# Side-chain swaps in a minibinder for GD17469

The target is GD17469, from the melanogaster subgroup.

Target sequence: MDASNVKHEPSDASIITLESSDGVIFPAEFRVVKVSETVKTMLAASALENGGNAIVPLPNVDAFILNKILIWADHHKNDDAQATEAVEVIPGSPPVISPWDASFMDVDLPTLFEIVHAAKYLEIKDLVALCCKTLANMIRGKTPEQICSIFNITNDL

Starting binder: SIAKIFKVIMKYIKKLAKLALDKDSDDSVAEKVRKFAEIIEEFFEAAQEIIDESDDEDDDEFERFLVEEFEPAFADLEERMIEKWEEEEEERQ

Backbone model:
């Protein structure tokens, strides 16, 4: 019996079928969803039982949030290819949120909280980091009046 | 859990914002600064308690973000509020 840690991952072009908590079906390439450790774990378990054609149910993520996460994941699907290539590290550069990620994070607070909750469930580390940095930046460099506007805090009408 | 931590974040942001915008208080600048610092300390204590009670190893990553992102953000806010309150005190003279 071979005790190796061989993983049975689909090819990058394979179509993975996700099901949201409200029953909406999302076909996506494995390349897009492989950022999610939760999906990879579910696929590995499904391959052992069902031959790898099962729908991956996501009971904690509704269709609206899943669609947003898939858009983000699709935008970032090639980031691993950049990391695999010789990436120049420039010491001392502060981390920044890209203009695209900043636009993606331009959502109301309830939606931001739903995205971070779903990203934690899906184990998408870079998206959790983006959500947390976005939340901290809502405070950083802001006046109290701006903070109240951002967080919908009013001093009575 | 992440939901509890975010509720704590919202609770304390609201407390800080309300203190920052309270124009009706007779508190000195020093007293406002002390109250602001207390609220920040209470936030980090409450957040850390939730993380320490969690069995979810993913919350360790959020503990890192509390230190690396939220601590500097609140320190910046505190510095800016001190400047604002000192300016307001000067204008009242």
């Amino acid at each position: 019996m071979d005790a190796s840690n061989v993983k049975h991952e689909p090819s990058d072009a394979s179509i993975i079928t996700l099901e949201s908590s409200d029953g909406v079906i999302f076909p996506a390439e494995f390349r897009v969803v492989k950022v999610s450790e939760t999906v990879k774990t579910m696929l590995a378990a499904s391959a052992l039982e069902n031959g790898g054609n099962a729908i991956v149910p996501l009971p904690n993520v509704d269709a609206f949030i899943l669609n947003k996460i898939l858009i983000w994941a699709d935008h970032h699907k090639n980031d691993d290819a950049q990391a695999t290539e010789a990436v120049e590290v420039i010491p001392g550069s502060p981390p920044v949120i890209s203009p695209w990620d900043a636009s993606f994070m331009d959502v109301d607070l309830p939606t931001l909280f739903e995205i971070v909750h779903a990203a934690k469930y899906l184990e998408i580390k870079d998206l959790v980091a983006l959500c947390c940095k976005t939340l901290a930046n809502m405070i950083r460099g802001k006046t109290p009046e701006q903070i109240c506007s951002i967080f919908n805090i009013t001093n009575d009408l | 859990s992440i939901a509890k931590i975010f509720k704590v974040i919202m609770k304390y942001i609201k407390k800080l914002a309300k203190l920052a915008l309270d124009k009706d208080s007779d508190d000195s600048v020093a007293e406002k600064v002390r109250k602001f610092a207390e609220i920040i300390e209470e936030f980090f204590e409450a957040a850390q308690e939730i993380i320490d009670e969690s069995d979810d190893e993913d919350d360790d990553e959020f503990e890192r973000f509390l230190v690396e992102e939220f601590e500097p953000a609140f320190a910046d806010l505190e510095e800016r509020m001190i400047e604002k309150w000192e300016e307001e005190e000067e204008e009242r003279q």

Every structure and outcome here is a computed prediction, untested by experiment.

## A3I/K84R

Binder Ala3 in helix 1 has no steady contact, while Lys84 in helix 3 forms a salt bridge with target Glu145. How does the A3I/K84R variant compare with the starting binder?

It is predicted to bind more tightly and becomes the parent, the design that further swaps build on. Ile3 reaches target His117 and Arg84 keeps the bridge. The added packing may help, though neither swap is tested alone.

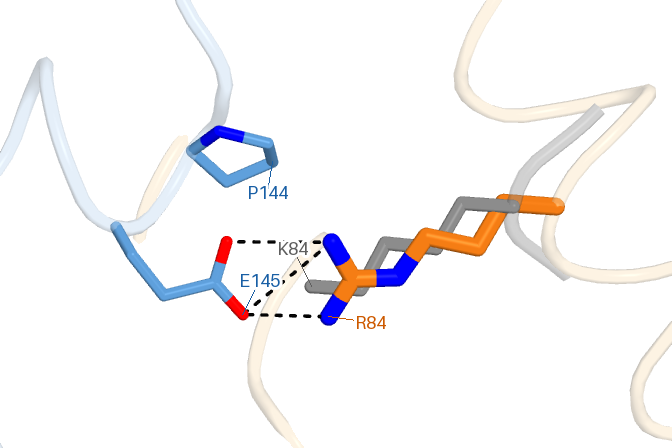
K84R beside target Pro144 and Glu145, with the old side chain gray, the new one orange and target residues blue. In every panel, a dashed line is a polar contact in that particular model; a bond that most other predictions lack is treated as absent in the text.

## F6V/K14V

In helix 1, binder Phe6 rests against target Phe113, Val116, Cys132 and Leu135, and Lys14 against target Ile153. What does F6V/K14V do to affinity?

Predicted affinity drops sharply, so the parent stays. Val6 retains only target Phe113 and Leu135, while Val14 shifts to target Phe151 and Asn155. Valine probably underfills the hydrophobic patch around position 6, and both valines may destabilize the helix.

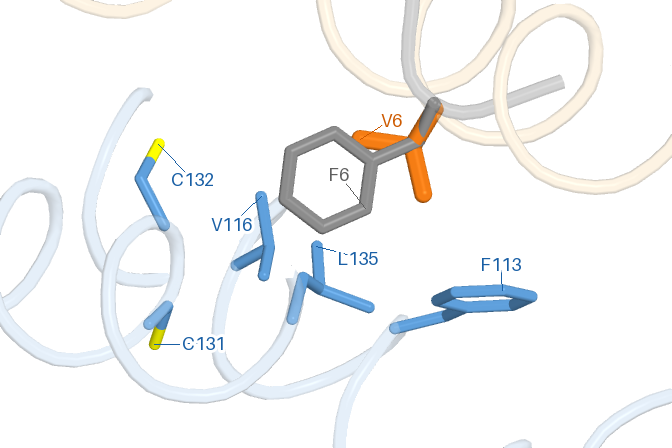
F6V among target Phe113, Val116, Cys132 and Leu135.

## I2S/D56E

Binder Ile2 in helix 1 touches target Val116 and Lys120, and the binder's loop residue Asp56 pairs with that lysine. Is I2S/D56E bad news for binding?

Yes, predicted binding suffers, and both swaps are dropped. Ser2 touches only target Lys120, and Glu56 has no steady partner. Losing either the hydrophobic contact or the salt bridge could account for it.

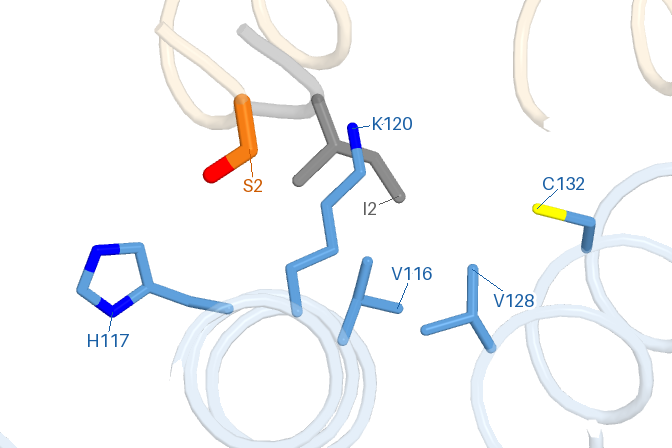
I2S near target Val116 and Lys120.

## K7W/D58Q

Binder Lys7 in helix 1 grazes target Phe113, and Asp58 in the loop forms a salt bridge with target Lys120. How does the K7W/D58Q variant bind compared with the parent?

It is predicted to bind more weakly and is set aside. Trp7 finds no lasting contact, while Gln58 packs against and hydrogen-bonds to target Lys120. A neutral amide may be a poor substitute for the charge pair.

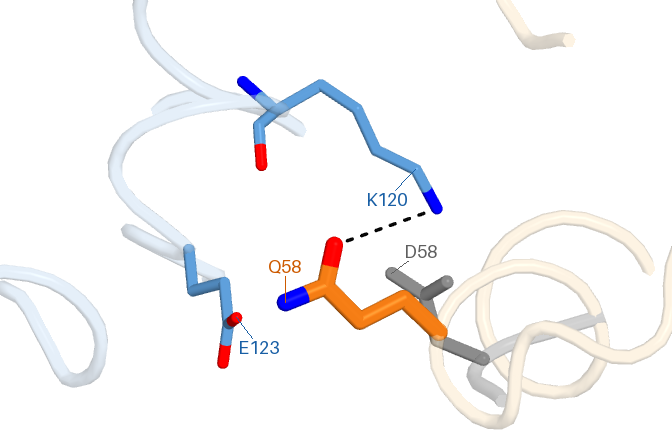
D58Q near target Lys120 and Glu123.

## L21H/E61D

Binder Leu21 in helix 1 lies against target Pro144 and Glu145, and Glu61 in helix 3 brushes target Lys125. What does L21H/E61D do to affinity?

It lowers predicted affinity, leaving the parent in place. His21 meets target Glu145, Cys148 and Asn155 but leaves Pro144, and Asp61 forms a salt bridge with target Lys125. The lost nonpolar packing on proline may outweigh these gains.

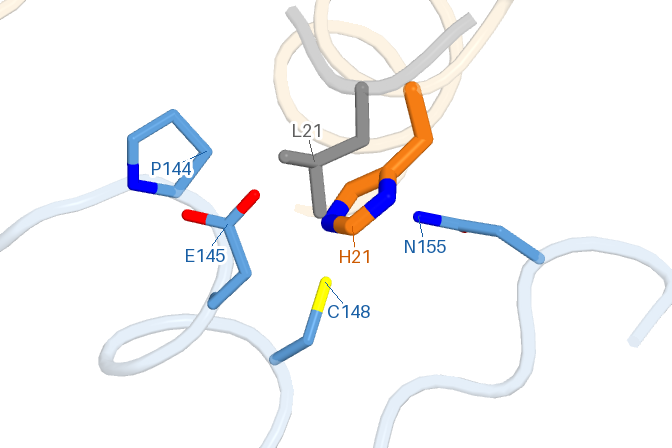
L21H beside target Pro144, Glu145, Cys148 and Asn155.

## K7I/E57N

Binder Lys7 only skims target Phe113, and Glu57 in the loop sits near the like charge of target Glu123. Is K7I/E57N bad news for binding?

No, the prediction is about the same, and the parent is kept. Ile7 still only skims the ring, and Asn57 has no steady contact. Removing the like-charge pairing brings no evident benefit, so that repulsion may be weak.

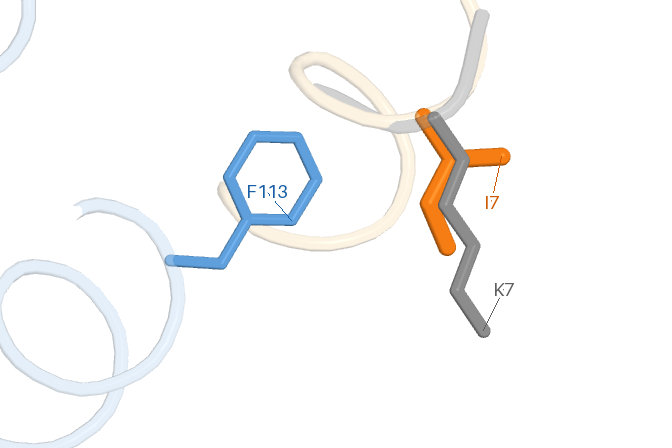
K7I beside target Phe113.

## F62W/A73S

In helix 3, binder Phe62 leans on target Lys120, and Ala73 on target Ile139. How does the F62W/A73S variant compare with the parent?

Its modelled binding is weaker, so it goes no further. Trp62 moves to target Cys132, while Ser73 keeps its packing and hydrogen-bonds to the backbone of target Ala136. These contacts do not explain the decline.

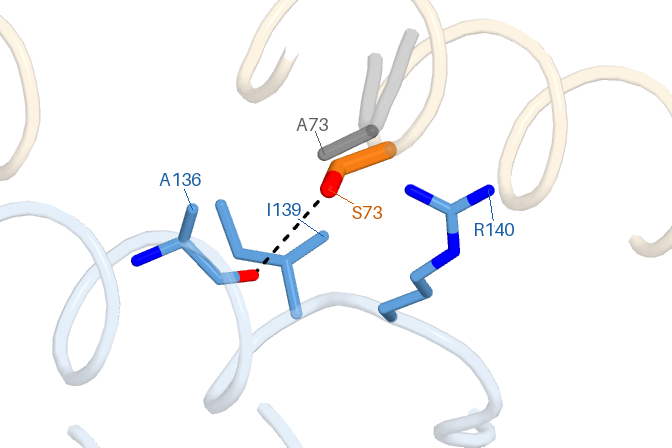
A73S near target Ala136, Ile139 and Arg140.

## E68Y/E69R

In helix 3, binder Glu68 just reaches target Arg140. Its neighbor Glu69 touches target Pro95 and holds Arg140 through a salt bridge and a backbone hydrogen bond. What does E68Y/E69R do to affinity?

Predicted affinity holds roughly steady, and the parent stays. Tyr68 has no lasting partner, while Arg69 pairs with target Glu88. One salt bridge may be compensating for another.

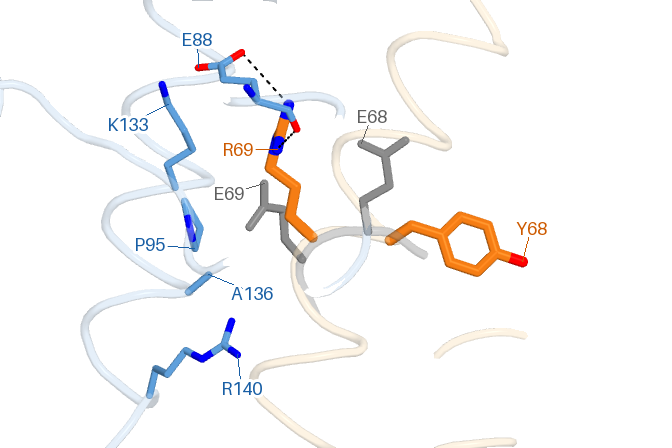
E68Y/E69R near target Glu88, Pro95 and Arg140.

## E69K/F70M

Binder Glu69 engages target Pro95 and Arg140, while Phe70, next along helix 3, covers target Leu135, Ala136 and Ile139. Is E69K/F70M bad news for binding?

Yes, computed binding weakens, and the variant is dropped. Lys69 merely grazes target Ala136, which is also the only partner left to Met70. Unlike arginine, lysine finds no replacement salt bridge, which may matter alongside the reduced packing.

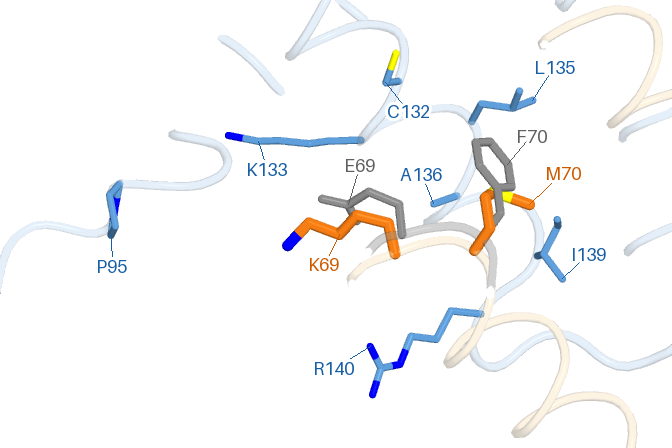
E69K/F70M near target Pro95, Leu135, Ala136, Ile139 and Arg140.

## F6L/A73T

Binder Phe6 contacts target Phe113, Val116, Cys132 and Leu135, and Ala73 touches target Ile139. How does the F6L/A73T variant bind relative to the parent?

It is predicted to bind about as well, and the parent remains. Leu6 keeps target Phe113 and Val116, while Thr73 keeps its packing and adds a hydrogen bond to target Arg140. Leucine, larger and more helix-friendly than valine, may be tolerated, or gains elsewhere may mask its cost.

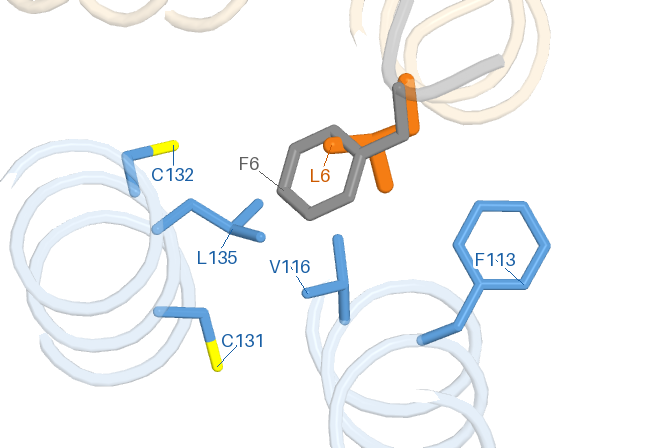
F6L among target Phe113, Val116, Cys132 and Leu135.

## I13V/E69Y

Binder Ile13 in helix 1 sits against target Ile139 and Phe151, and Glu69 engages target Pro95 and Arg140. What does I13V/E69Y do to affinity?

It raises predicted affinity, and this variant becomes the parent. Val13 keeps both partners. Tyr69 gives up the bonds to target Arg140 and lies against Pro95, Cys132 and Lys133. Its broad ring may more than repay the lost salt bridge, although Val13 could also contribute.

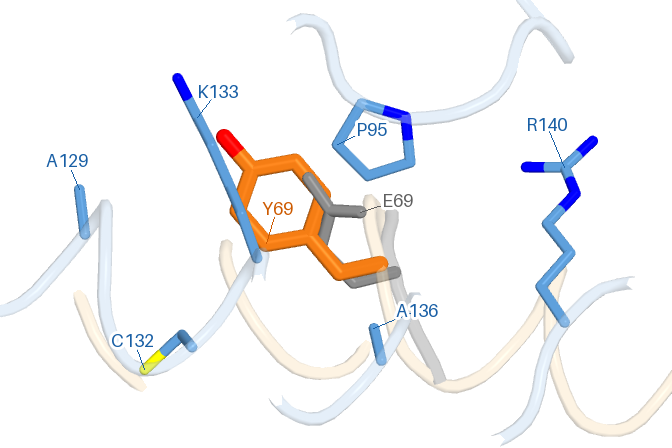
E69Y near target Pro95, Cys132, Lys133 and Arg140.

## A17V/K18R/F70I

In helix 1, binder Ala17 lightly touches target Ile147, Cys148 and Ile153, and Lys18 brushes target Ile153, Thr154 and Asp156. Binder Phe70 now covers target Cys132, Leu135 and Ala136. Is A17V/K18R/F70I bad news for binding?

No, predicted binding improves, and all three swaps carry forward. Val17 settles against target Ile147 and Cys148, Arg18 hydrogen-bonds to the backbone of target Thr154, and Ile70 keeps only target Ala136. A closer fit along helix 1 plausibly outweighs the smaller footprint at position 70.

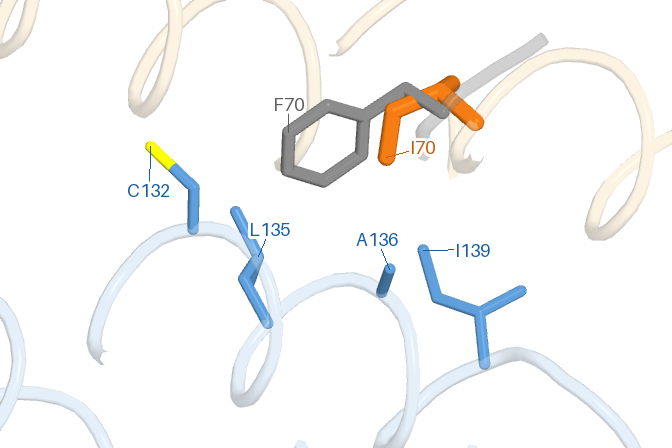
F70I near target Cys132, Leu135, Ala136 and Ile139.

## L77K/R84H

In helix 3, binder Leu77 rests on target Pro144 and Ile147. Binder Arg84 touches the same proline and pairs with target Glu145. How does the L77K/R84H variant compare with the parent?

It is predicted to bind far more weakly and is discarded. Lys77 hydrogen-bonds to the backbone of target Ile139 and Lys142, but His84 has no steady partner, and binder Ala73, Asp76 and Met81 lose contacts too. A charge at a nonpolar site and a broken salt bridge probably loosen this whole stretch.

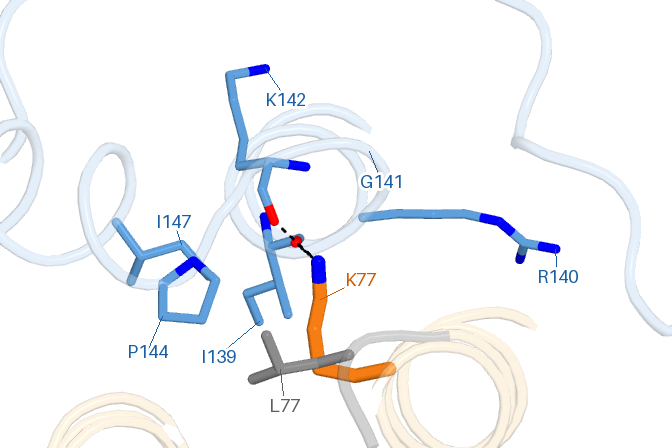
L77K among target Ile139, Lys142, Pro144 and Ile147.

## K7Y/F62E

Binder Lys7 still grazes target Phe113, while Phe62 has no steady contact in this parent. What does K7Y/F62E do to affinity?

Computed affinity rises, making this the new parent. Tyr7 packs against target Phe113, Glu62 makes no lasting contact, and binder Ile2 shifts onto target Val128 and Cys132. Tyrosine may fit where the bulkier tryptophan did not, though replacing an unused hydrophobic ring at position 62 could also help.

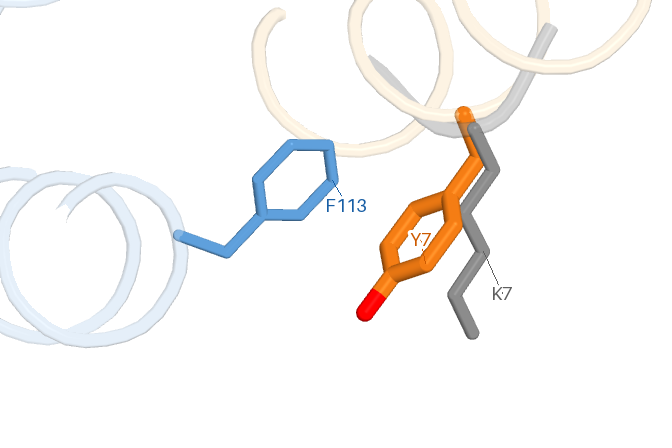
K7Y beside target Phe113.

## I70T/L77D

Along helix 3, binder Ile70 touches target Ala136, and Leu77 touches target Ile147. Is I70T/L77D bad news for binding?

Yes, predicted binding suffers badly, and the parent stands. The variant cannot be placed reliably on the target, so its contacts are unknown. Both swaps put polar groups at nonpolar sites, and burying a charged aspartate would likely be especially costly.

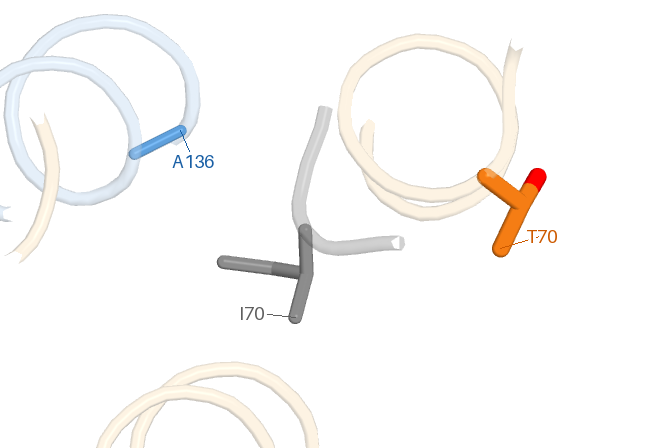
I70T beside target Ala136, with the variant laid onto the parent's pose.

## V33K/D56E/E61Q

Binder Val33 in helix 2 and Asp56 in the loop have no steady contacts here, while Glu61 pairs with target Lys120 and touches Val128. How does the V33K/D56E/E61Q variant compare with the parent?

It is expected to bind much as the parent does and is not adopted. Lys33 and Glu56 remain unengaged. Gln61 keeps target Val128 and hydrogen-bonds to the backbone of target Lys125, perhaps offsetting the lost salt bridge.

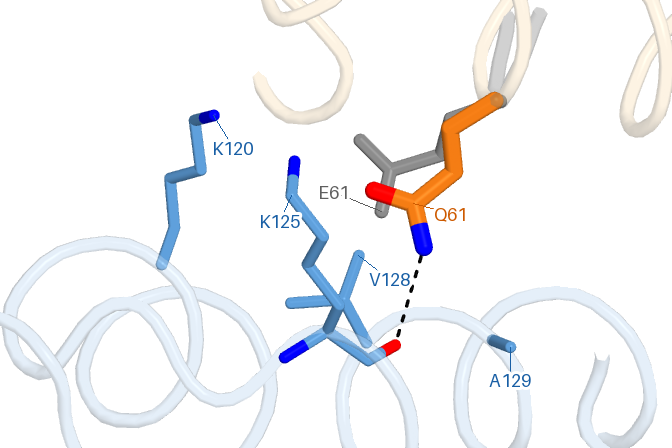
E61Q near target Lys120, Lys125 and Val128.

## What this target wants from a binder

The best design is the parent that emerges from K7Y/F62E. It carries A3I/K7Y/I13V/A17V/K18R/F62E/E69Y/F70I/K84R, has a confidently modelled interface, and is predicted to bind far better than the start.

Final binder: SIIKIFYVIMKYVKKLVRLALDKDSDDSVAEKVRKFAEIIEEFFEAAQEIIDESDDEDDDEEERFLVEYIEPAFADLEERMIERWEEEEEERQ

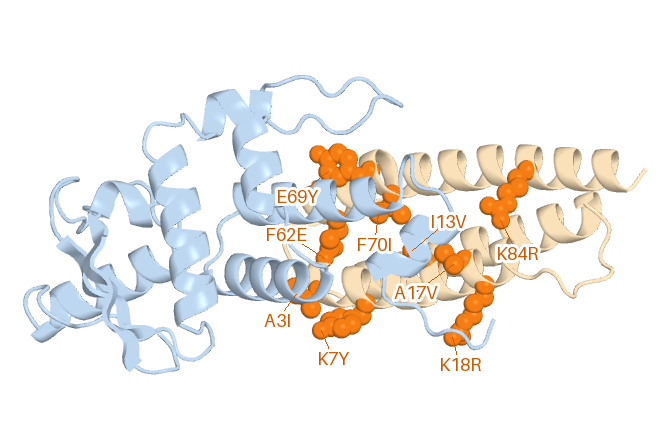
The final complex, with the target pale blue, the binder pale orange and side chains that differ from the start as orange spheres.

The predictions favor a largely hydrophobic face built from binder helices 1 and 3. On helix 1, they favor isoleucines at positions 2 and 3, a large nonpolar residue at 6, and tyrosine at 7 against target Phe113. Binder Met10, Val13, Val17 and Leu21 extend this strip toward target Phe151, Ile147 and Pro144.

On helix 3, they favor tyrosine at 69, a nonpolar side chain such as isoleucine at 70, leucine at 77 against target Ile147, and a positive charge at 84 facing target Glu145. Binder Asp76 and Arg80 add hydrogen bonds to the target backbone, and an acid at loop position 58 complements target Lys120 and Lys125.

The steepest predicted losses accompany valines at 6 and 14, or either charge at 77 combined with a second helix 3 swap. Serine at 2 or 73 and histidine at 21 also appear in variants predicted to be weaker. Because the swaps always come in groups, these single-position preferences remain inferences, but overall the predictions favor keeping nonpolar packing over trading it for new hydrogen bonds.